Target sequence: MALHFRADGILHVNVITEQEVTAEQVKETVDFTKNILKGERVPHLITTEKPYVIPNNEAREYLASKHREEISCADAYILKSLAQKIIAKFYIRINKPRIPTNFFTDNDSAIIWLKTFI

Starting binder sequence: DKRLKRLRKDLKVLREFRISQKKNFKKKVKRIRKKGKKKGSPKQAKKEIKKAYKSFIRQQKVLKRLTPLELKKYQ

Backbone model:
């Protein structure tokens, strides 16, 4: 995963892998982010390079956990495919993330929404 | 043509996701049974399996409802 701190205080996470996102990958990113943020929580913009990349079961459990809440105050995901949209809605209803979480098809809408948490 | 190709990929990903949910449920049931045998807690294991089954059924219902709703919007 590639991380970029934006000038507006949003952390951009771009998922580069073409395969499913694993809990190990999410945990590694969260741990790295914790070390940089030093206890702060910032809004996150999450994008994927490929339109069919989805998190597996363990990754969704971790994303919905207190571990995510420790580094993020809001998550916005940019979705590119129908499959991603369906799985995103499943994630909300089943895994029930602990922080404000929303889905968008364009960056500008996501950034506007994320800024309401700054 | 390209739109149909994308839809086929979407449906493949969703099929694999549904299969993954079923595998996850089976793995969870196996784990609960093993734990119940080790602790000698068959009544507690039975209760946990029933809870896991209810959760799995709810997940399948959510997927079944969401797919047609999103297909409508996609068109």
């Amino acid at each position: 995963m590639a991380l970029h701190f934006r000038a507006d205080g949003i952390l951009h996470v771009n998922v580069i892998t073409e395969q499913e996102v694993t809990a190990e990958q999410v945990k590694e990113t969260v741990d790295f982010t914790k070390n940089i943020l030093k206890g702060e929580r910032v809004p996150h913009l999450i994008t994927t390079e490929k339109p069919y990349v989805i998190p597996n079961n363990e990754a969704r459990e971790y994303l919905a956990s207190k571990h995510r809440e420790e580094i993020s105050c809001a998550d916005a995901y940019i979705l590119k495919s129908l499959a991603q949209k369906i799985i995103a809605k499943f994630y909300i209803r089943i895994n029930k993330p602990r922080i404000p979480t929303n889905f968008f098809t364009d960056n500008d809408s996501a950034i506007i929404w994320l800024k309401t948490f700054i | 043509d390209k739109r149909l190709k994308r839809l086929r990929k979407d449906l493949k990903v969703l099929r694999e996701f549904r299969i993954s949910q079923k595998k996850n449920f089976k793995k969870k049931v196996k784990r609960i049974r093993k734990k119940g045998k080790k602790k000698g807690s068959p009544k507690q294991a039975k209760k946990e399996i029933k809870k896991a089954y209810k959760s799995f059924i709810r997940q399948q219902k959510v997927l079944k409802r969401l797919t047609p709703l999103e297909l409508k919007k996609y068109q």

The target was a DUF7793 domain-containing protein from Bacteroidota, and the binder a 75-residue minibinder with two helices. The site centred on a target helix presenting the hydrophobic Leu82, Ala83, Ile86, Ile87, Phe90 and Ile94, edged by Lys85, Lys89 and Arg93. Beside it lay the target's loop residues Tyr52 and Ile54 and a polar helical patch from Asn57 to Glu61.

All structures and effects here came from computation, with nothing measured experimentally. Each step edited the best design so far, called the reference, and was compared with it.

## Step 1: Asp10Asn, Lys64Ala, Leu66Ile

Together, these edits were predicted to be helpful and were carried forward. In binder helix 1, Asn10 kept the aspartate's hydrogen bonds to the backbone of target Leu82 and Ala83, without its charge. In helix 2, Ile66 added target Ile86 to the leucine's contacts with Lys89 and Phe90, while position 64 stayed off the interface. Better hydrophobic packing may have contributed, but no edit was isolated.

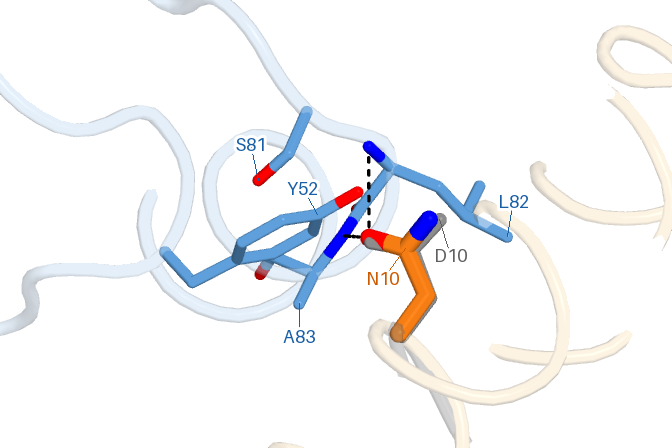
Asp10Asn by target Tyr52, Leu82 and Ala83, with the old side chain gray, the new one orange and target residues blue. Only one of the repeated predictions is pictured each time, with dashes for its possible hydrogen bonds; the text counts only contacts that most of the models share.

## Step 2: Lys9Arg, Asn24Glu, Leu63Asp, Leu71Ala

Computed binding went down sharply, and the binder could not be placed reliably. Its Leu63 and Leu71 had rested against target Phe90 and Leu82, respectively. Putting a charge at one and shortening the other plausibly spoiled that hydrophobic cover.

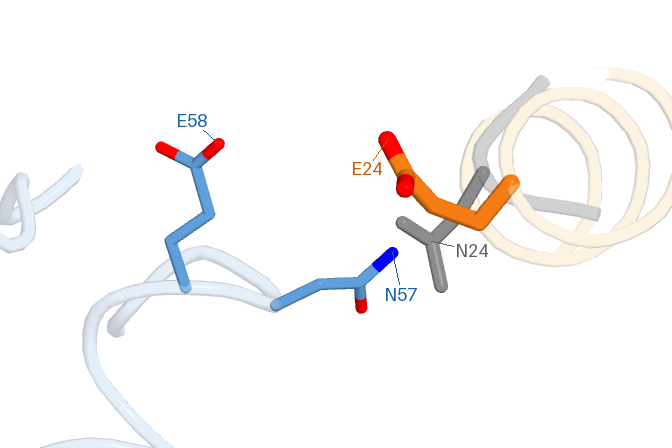
Asn24Glu near target Asn57 and Glu58.

## Step 3: Asn24Phe, Leu63Phe, Lys72Ala

This set was predicted to be harmless, but brought no gain and was not kept. Binder Phe24 reached beyond target Asn57 to Glu58 and Glu61, and binder Phe63 touched Ile86 as well as Phe90. Position 72 had no lasting contact. Touching more surface was evidently not enough.

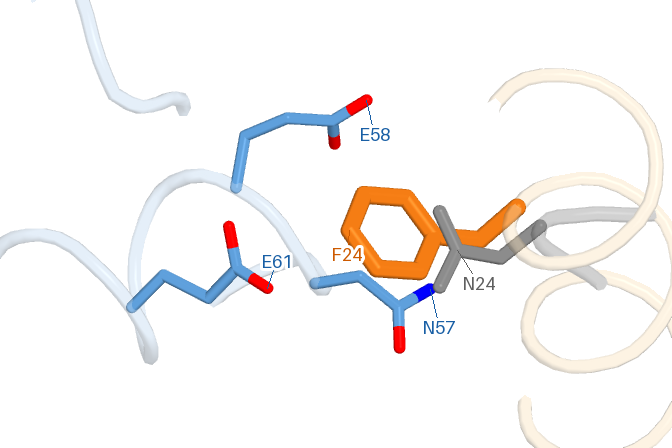
Asn24Phe with target Asn57, Glu58 and Glu61.

## Step 4: Lys9Leu, Leu14Ser, Gln21Arg, Tyr74His

These edits were expected to reduce affinity. Binder Leu14 had nestled among target Ala83, Ile86 and Ile87, whereas the small, polar serine found no stable partner. The binder adopted a different pose, its loop residue 74 leaving target Leu82 for His4 and His12. Losing the leucine may have freed it to move.

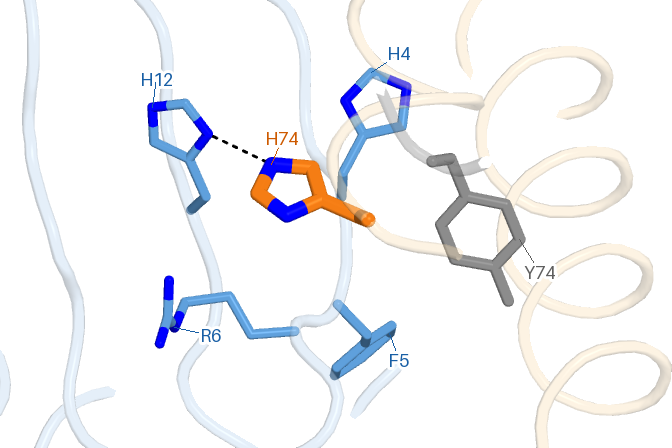
Tyr74His near target His4 and His12, with the old binder overlaid on the new pose.

## Step 5: Gln21Leu, Asn24Phe, Gln59Ser

The combination was predicted to be very harmful, yielding no trustworthy complex. In the reference, binder Gln21 hydrogen-bonded to target Asn57, binder Asn24 lay against that same residue, and binder Gln59 touched Phe90 and Ile94. Those contacts alone did not explain so large a drop.

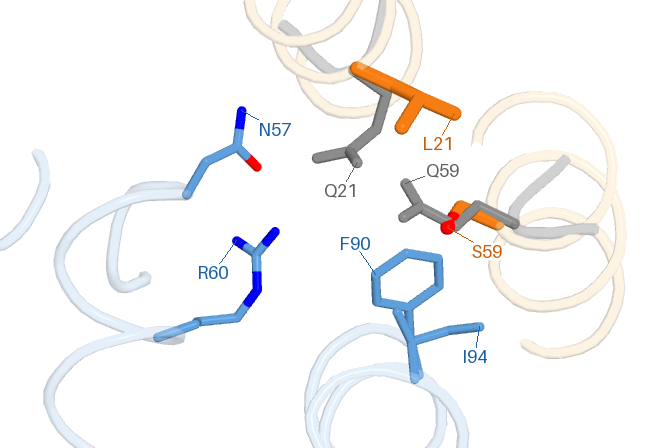
Gln59Ser and Gln21Leu overlaid on the earlier pose, by target Asn57, Phe90 and Ile94.

## Step 6: Asp1Ser, Arg18Gly, Gln75Asn

Computed binding stayed about level, and the reference stood. Neither the binder's two ends nor position 18 in helix 1 engaged the target steadily, before or after. Even glycine, which usually destabilizes a helix, appeared to be tolerated.

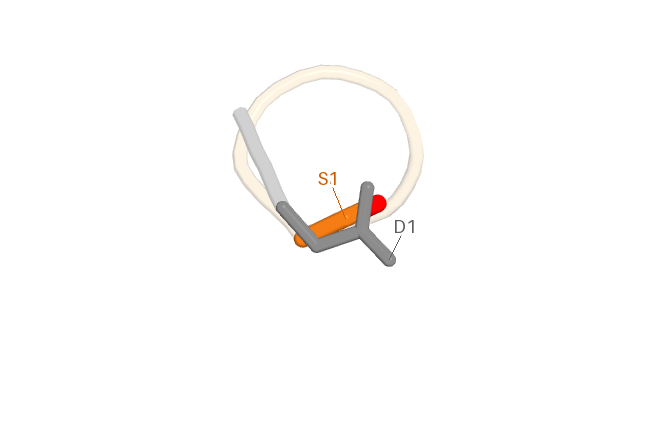
Asp1Ser, with no target residue near enough to draw.

## Step 7: Phe17Gln, Gln21Tyr, Glu70Ser

A large reduction in affinity was expected here, and no dependable pose emerged. Binder Phe17 had bridged target Arg60, Ile87 and Phe90, while binder Glu70 formed a salt bridge with Lys89. Glutamine lacks the broad hydrophobic ring and serine lacks the charge, so either loss could have mattered, as could the bulkier residue 21.

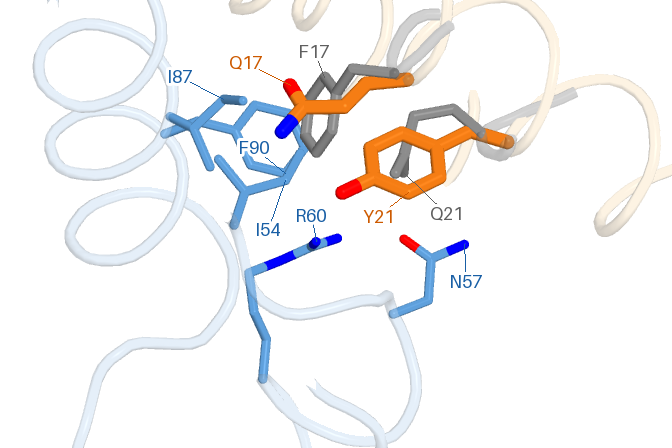
Phe17Gln and Gln21Tyr overlaid on the earlier pose, by target Asn57, Arg60, Ile87 and Phe90.

## Step 8: Pro42Ala, Arg58Glu, Gln59Ser

These helix 2 edits were predicted to be harmless, leaving the reference unchanged. Binder Glu58 lost the arginine's hydrogen bond to the backbone of target Arg93, but also removed a positive charge near target Lys96, perhaps an even trade. Binder Ser59 still touched Phe90 and Ile94, and position 42 remained outside the interface.

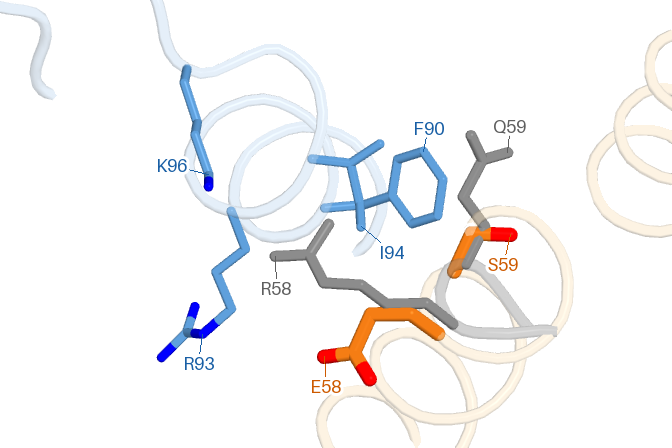
Gln59Ser and Arg58Glu with target Phe90, Arg93, Ile94 and Lys96.

## Step 9: Arg58Glu, Gln59Ser, Ile66Thr

With this set, computed binding went down. Binder Thr66 kept target Ile86 and Lys89 but lost Phe90. Because the other two edits had been tolerated in step 8, Ile66Thr was the likeliest cause. Threonine is branched like isoleucine, but is smaller and more polar, and probably a poorer partner for an aromatic ring.

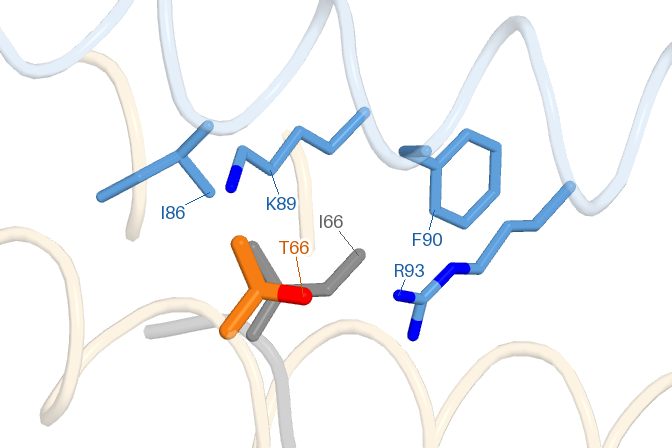
Ile66Thr among target Ile86, Lys89, Phe90 and Arg93.

## Step 10: Asn10Arg, Gln21Tyr, Glu70Val

These edits were predicted to be strongly harmful, leaving the binder's placement uncertain. A long arginine seemed ill suited to the spot where binder Asn10 met the target backbone, and valine could not replace the salt bridge to target Lys89. The tyrosine's share was unknown.

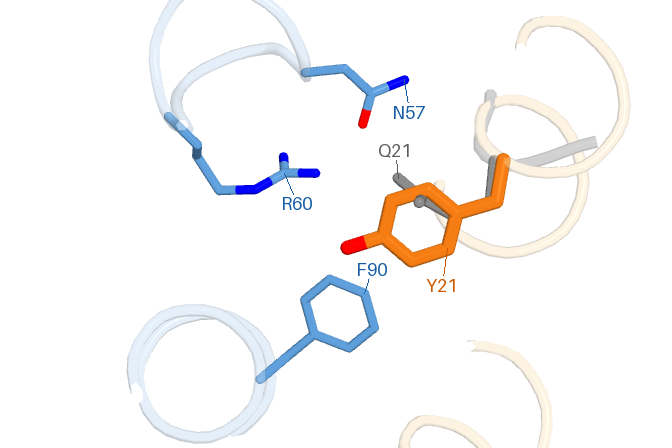
Gln21Tyr overlaid on the earlier pose, by target Asn57, Arg60 and Phe90.

## Step 11: Arg6Met, Leu14Ala, Glu70Leu

Computed binding fell steeply. Binder Ala14 only grazed target Ile86, giving up the leucine's contacts with Ala83 and Ile87. Binder Leu70 spread across target Leu82, Lys85, Ile86 and Lys89 but made no salt bridge, and position 6 still just brushed Tyr52. The added packing apparently could not offset those losses.

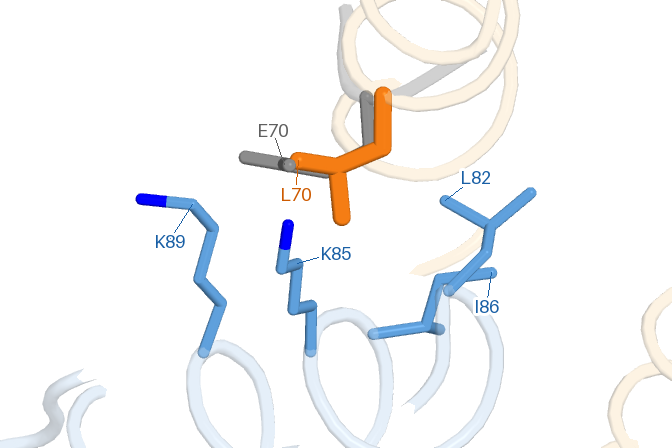
Glu70Leu with target Leu82, Lys85, Ile86 and Lys89.

## Step 12: Asn10Phe, Val13Leu, Asn24Tyr, Glu70Thr

This group was expected to reduce affinity greatly. Binder Phe10 could not hydrogen-bond to the target backbone, and although Leu13 kept the valine's partners, neighbouring Leu14 lost target Ala83 and Ile87, possibly through crowding. Binder Thr70 swapped the salt bridge with Lys89 for a hydrogen bond. A new hydrogen bond from Tyr24 to target Glu61 did not rescue the design.

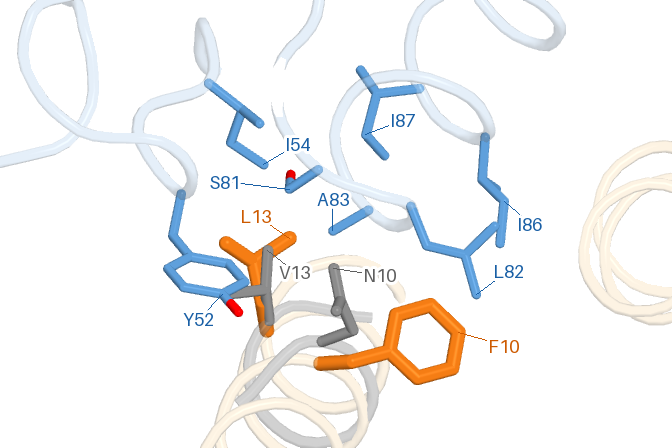
Asn10Phe and Val13Leu by target Tyr52, Ile54, Leu82, Ala83 and Ile86.

## Step 13: Arg58Val, Thr67Lys, Leu71Lys

The trio was predicted to be very harmful, and no convincing complex formed. Binder Thr67 had sat near target Ile86, and binder Leu71 against Leu82. Lysines there would face hydrophobic residues on an already positive helix, a likely mismatch. Valine also lacks the side-chain donors of Arg58, which had bonded to the target backbone.

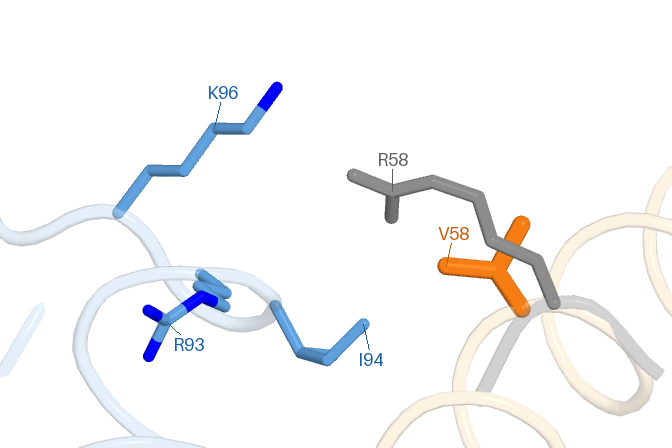
Arg58Val overlaid on the earlier pose, by target Arg93, Ile94 and Lys96.

## Step 14: Arg6Tyr, Ser20Gln, Gln21Trp, Leu63Tyr

Computed binding went far down, with no reliable pose to inspect. Binder Ser20 and Gln21 had both hydrogen-bonded to target Asn57, and binder Leu63 had leaned on Phe90. Enlarging all three at once may have overfilled this part of the interface.

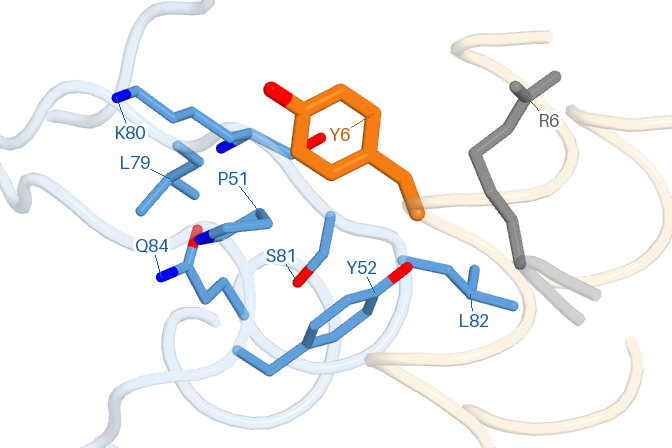
Arg6Tyr overlaid on the earlier pose, near target Pro51, Tyr52 and Ser81.

## Step 15: Lys9Glu, Gln21Leu, Asn24Phe, Lys72Ala

These edits were expected to enhance affinity, and the variant became the reference. Binder Leu21 traded a hydrogen bond to target Asn57 for hydrophobic contact with Phe90, while binder Phe24 lay across Asn57, Glu58 and Glu61. Glu9 stayed against target Tyr52, and Ala72 had no steady partner.

Leu21 and Phe24 had also appeared in the unsuccessful step 5, so context mattered. Keeping Gln59, or lowering the binder's positive charge opposite a basic helix, might explain the difference, but neither was tested alone.

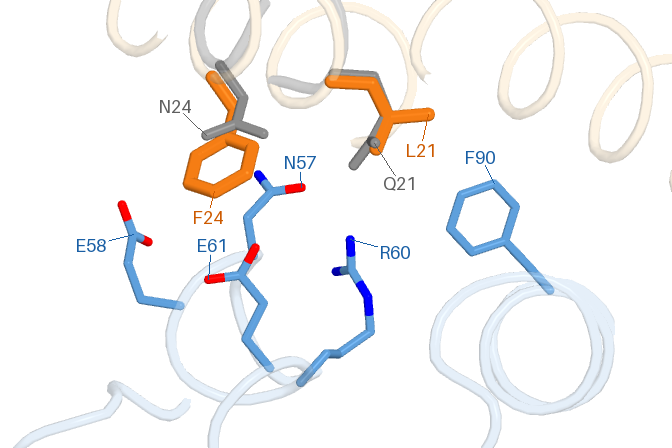
Asn24Phe and Gln21Leu with target Asn57, Glu58, Glu61 and Phe90.

## Step 16: Asn10Glu, Leu21Arg, Leu63Arg, Glu70Asp

This set was predicted to be severely harmful, and the binder's position was unresolved. Both leucines had touched target Phe90, so arginines probably brought too much charge and length to a hydrophobic patch. The other edits altered the reach of the side chains serving the target's backbone and Lys89.

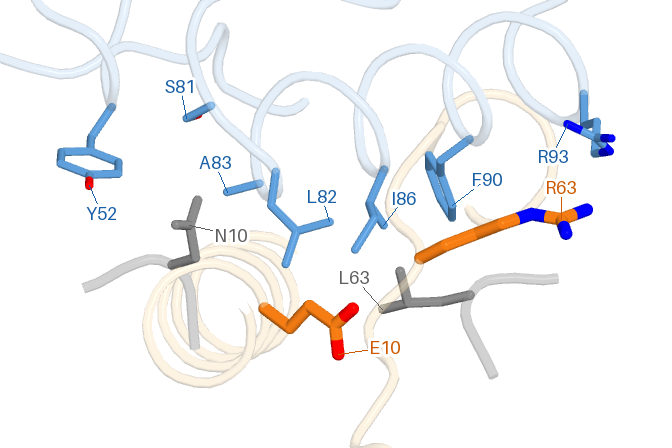
Asn10Glu and Leu63Arg overlaid on the earlier pose, by target Leu82, Ala83 and Phe90.

## Step 17: Leu21Phe, Gln59Met, Leu63Phe, Tyr74Phe

Computed binding dropped heavily, and the pose shifted. Binder Phe21 left target Phe90, Phe63 only skimmed it, and Met59 lost target Ile94, although Phe74 added target Lys85 to its contact with Leu82. Since Phe63 had been tolerated in step 3, the combined bulk around Phe90 was a plausible cause.

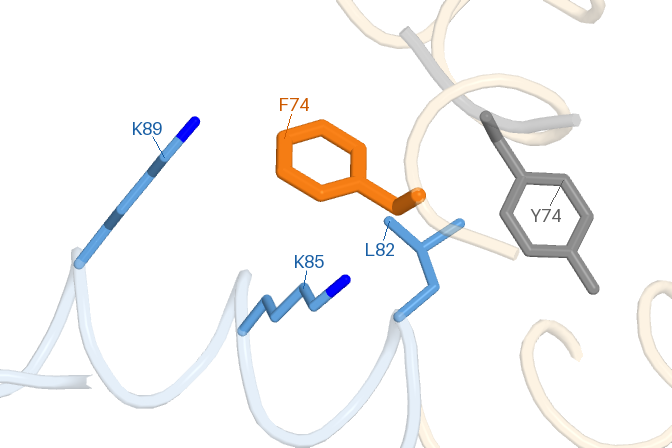
Tyr74Phe near target Leu82, Lys85 and Lys89.

## The final design and what the target favored

The best design came from step 15 and was predicted to bind far better than the start. It carried Lys9Glu, Asp10Asn, Gln21Leu, Asn24Phe, Lys64Ala, Leu66Ile and Lys72Ala.

Final binder sequence: DKRLKRLRENLKVLREFRISLKKFFKKKVKRIRKKGKKKGSPKQAKKEIKKAYKSFIRQQKVLARITPLELAKYQ

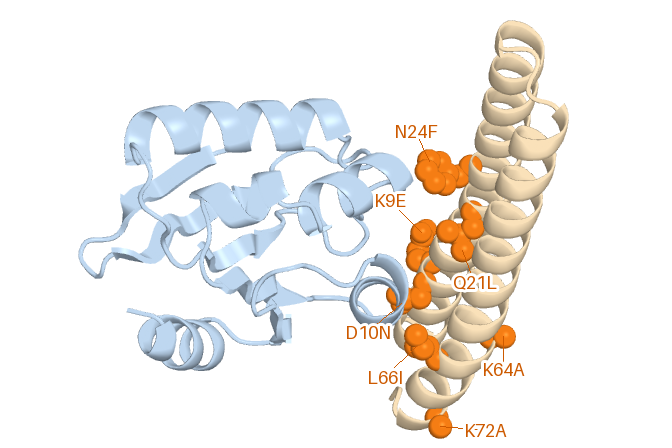
The final complex, with the target pale blue, the binder pale orange and side chains that differ from the start as orange spheres.

The predictions favored closely fitted hydrophobic cover of the target helix, though grouped edits left individual contributions uncertain. Binder Leu14 and Phe17 covered the target's Ala83, Ile86, Ile87 and Phe90. Binder Leu21, Leu63 and Ile66 gathered around Phe90, while binder Leu71 and Tyr74 covered Leu82.

Two polar contacts accompanied every reference: a short side chain at binder position 10 hydrogen-bonding to the backbone of target Leu82 and Ala83, and Glu70 pairing with target Lys89. At the rim, binder position 24 accepted an aromatic ring, and positions 58 and 59 tolerated change in at least one combination.

The predictions disfavored sets that shrank the hydrophobic residues at binder positions 14, 17 or 66 or made them polar, put charges at 63, 67 or 71, enlarged position 10, replaced Glu70, or crowded several large rings around the target's Phe90.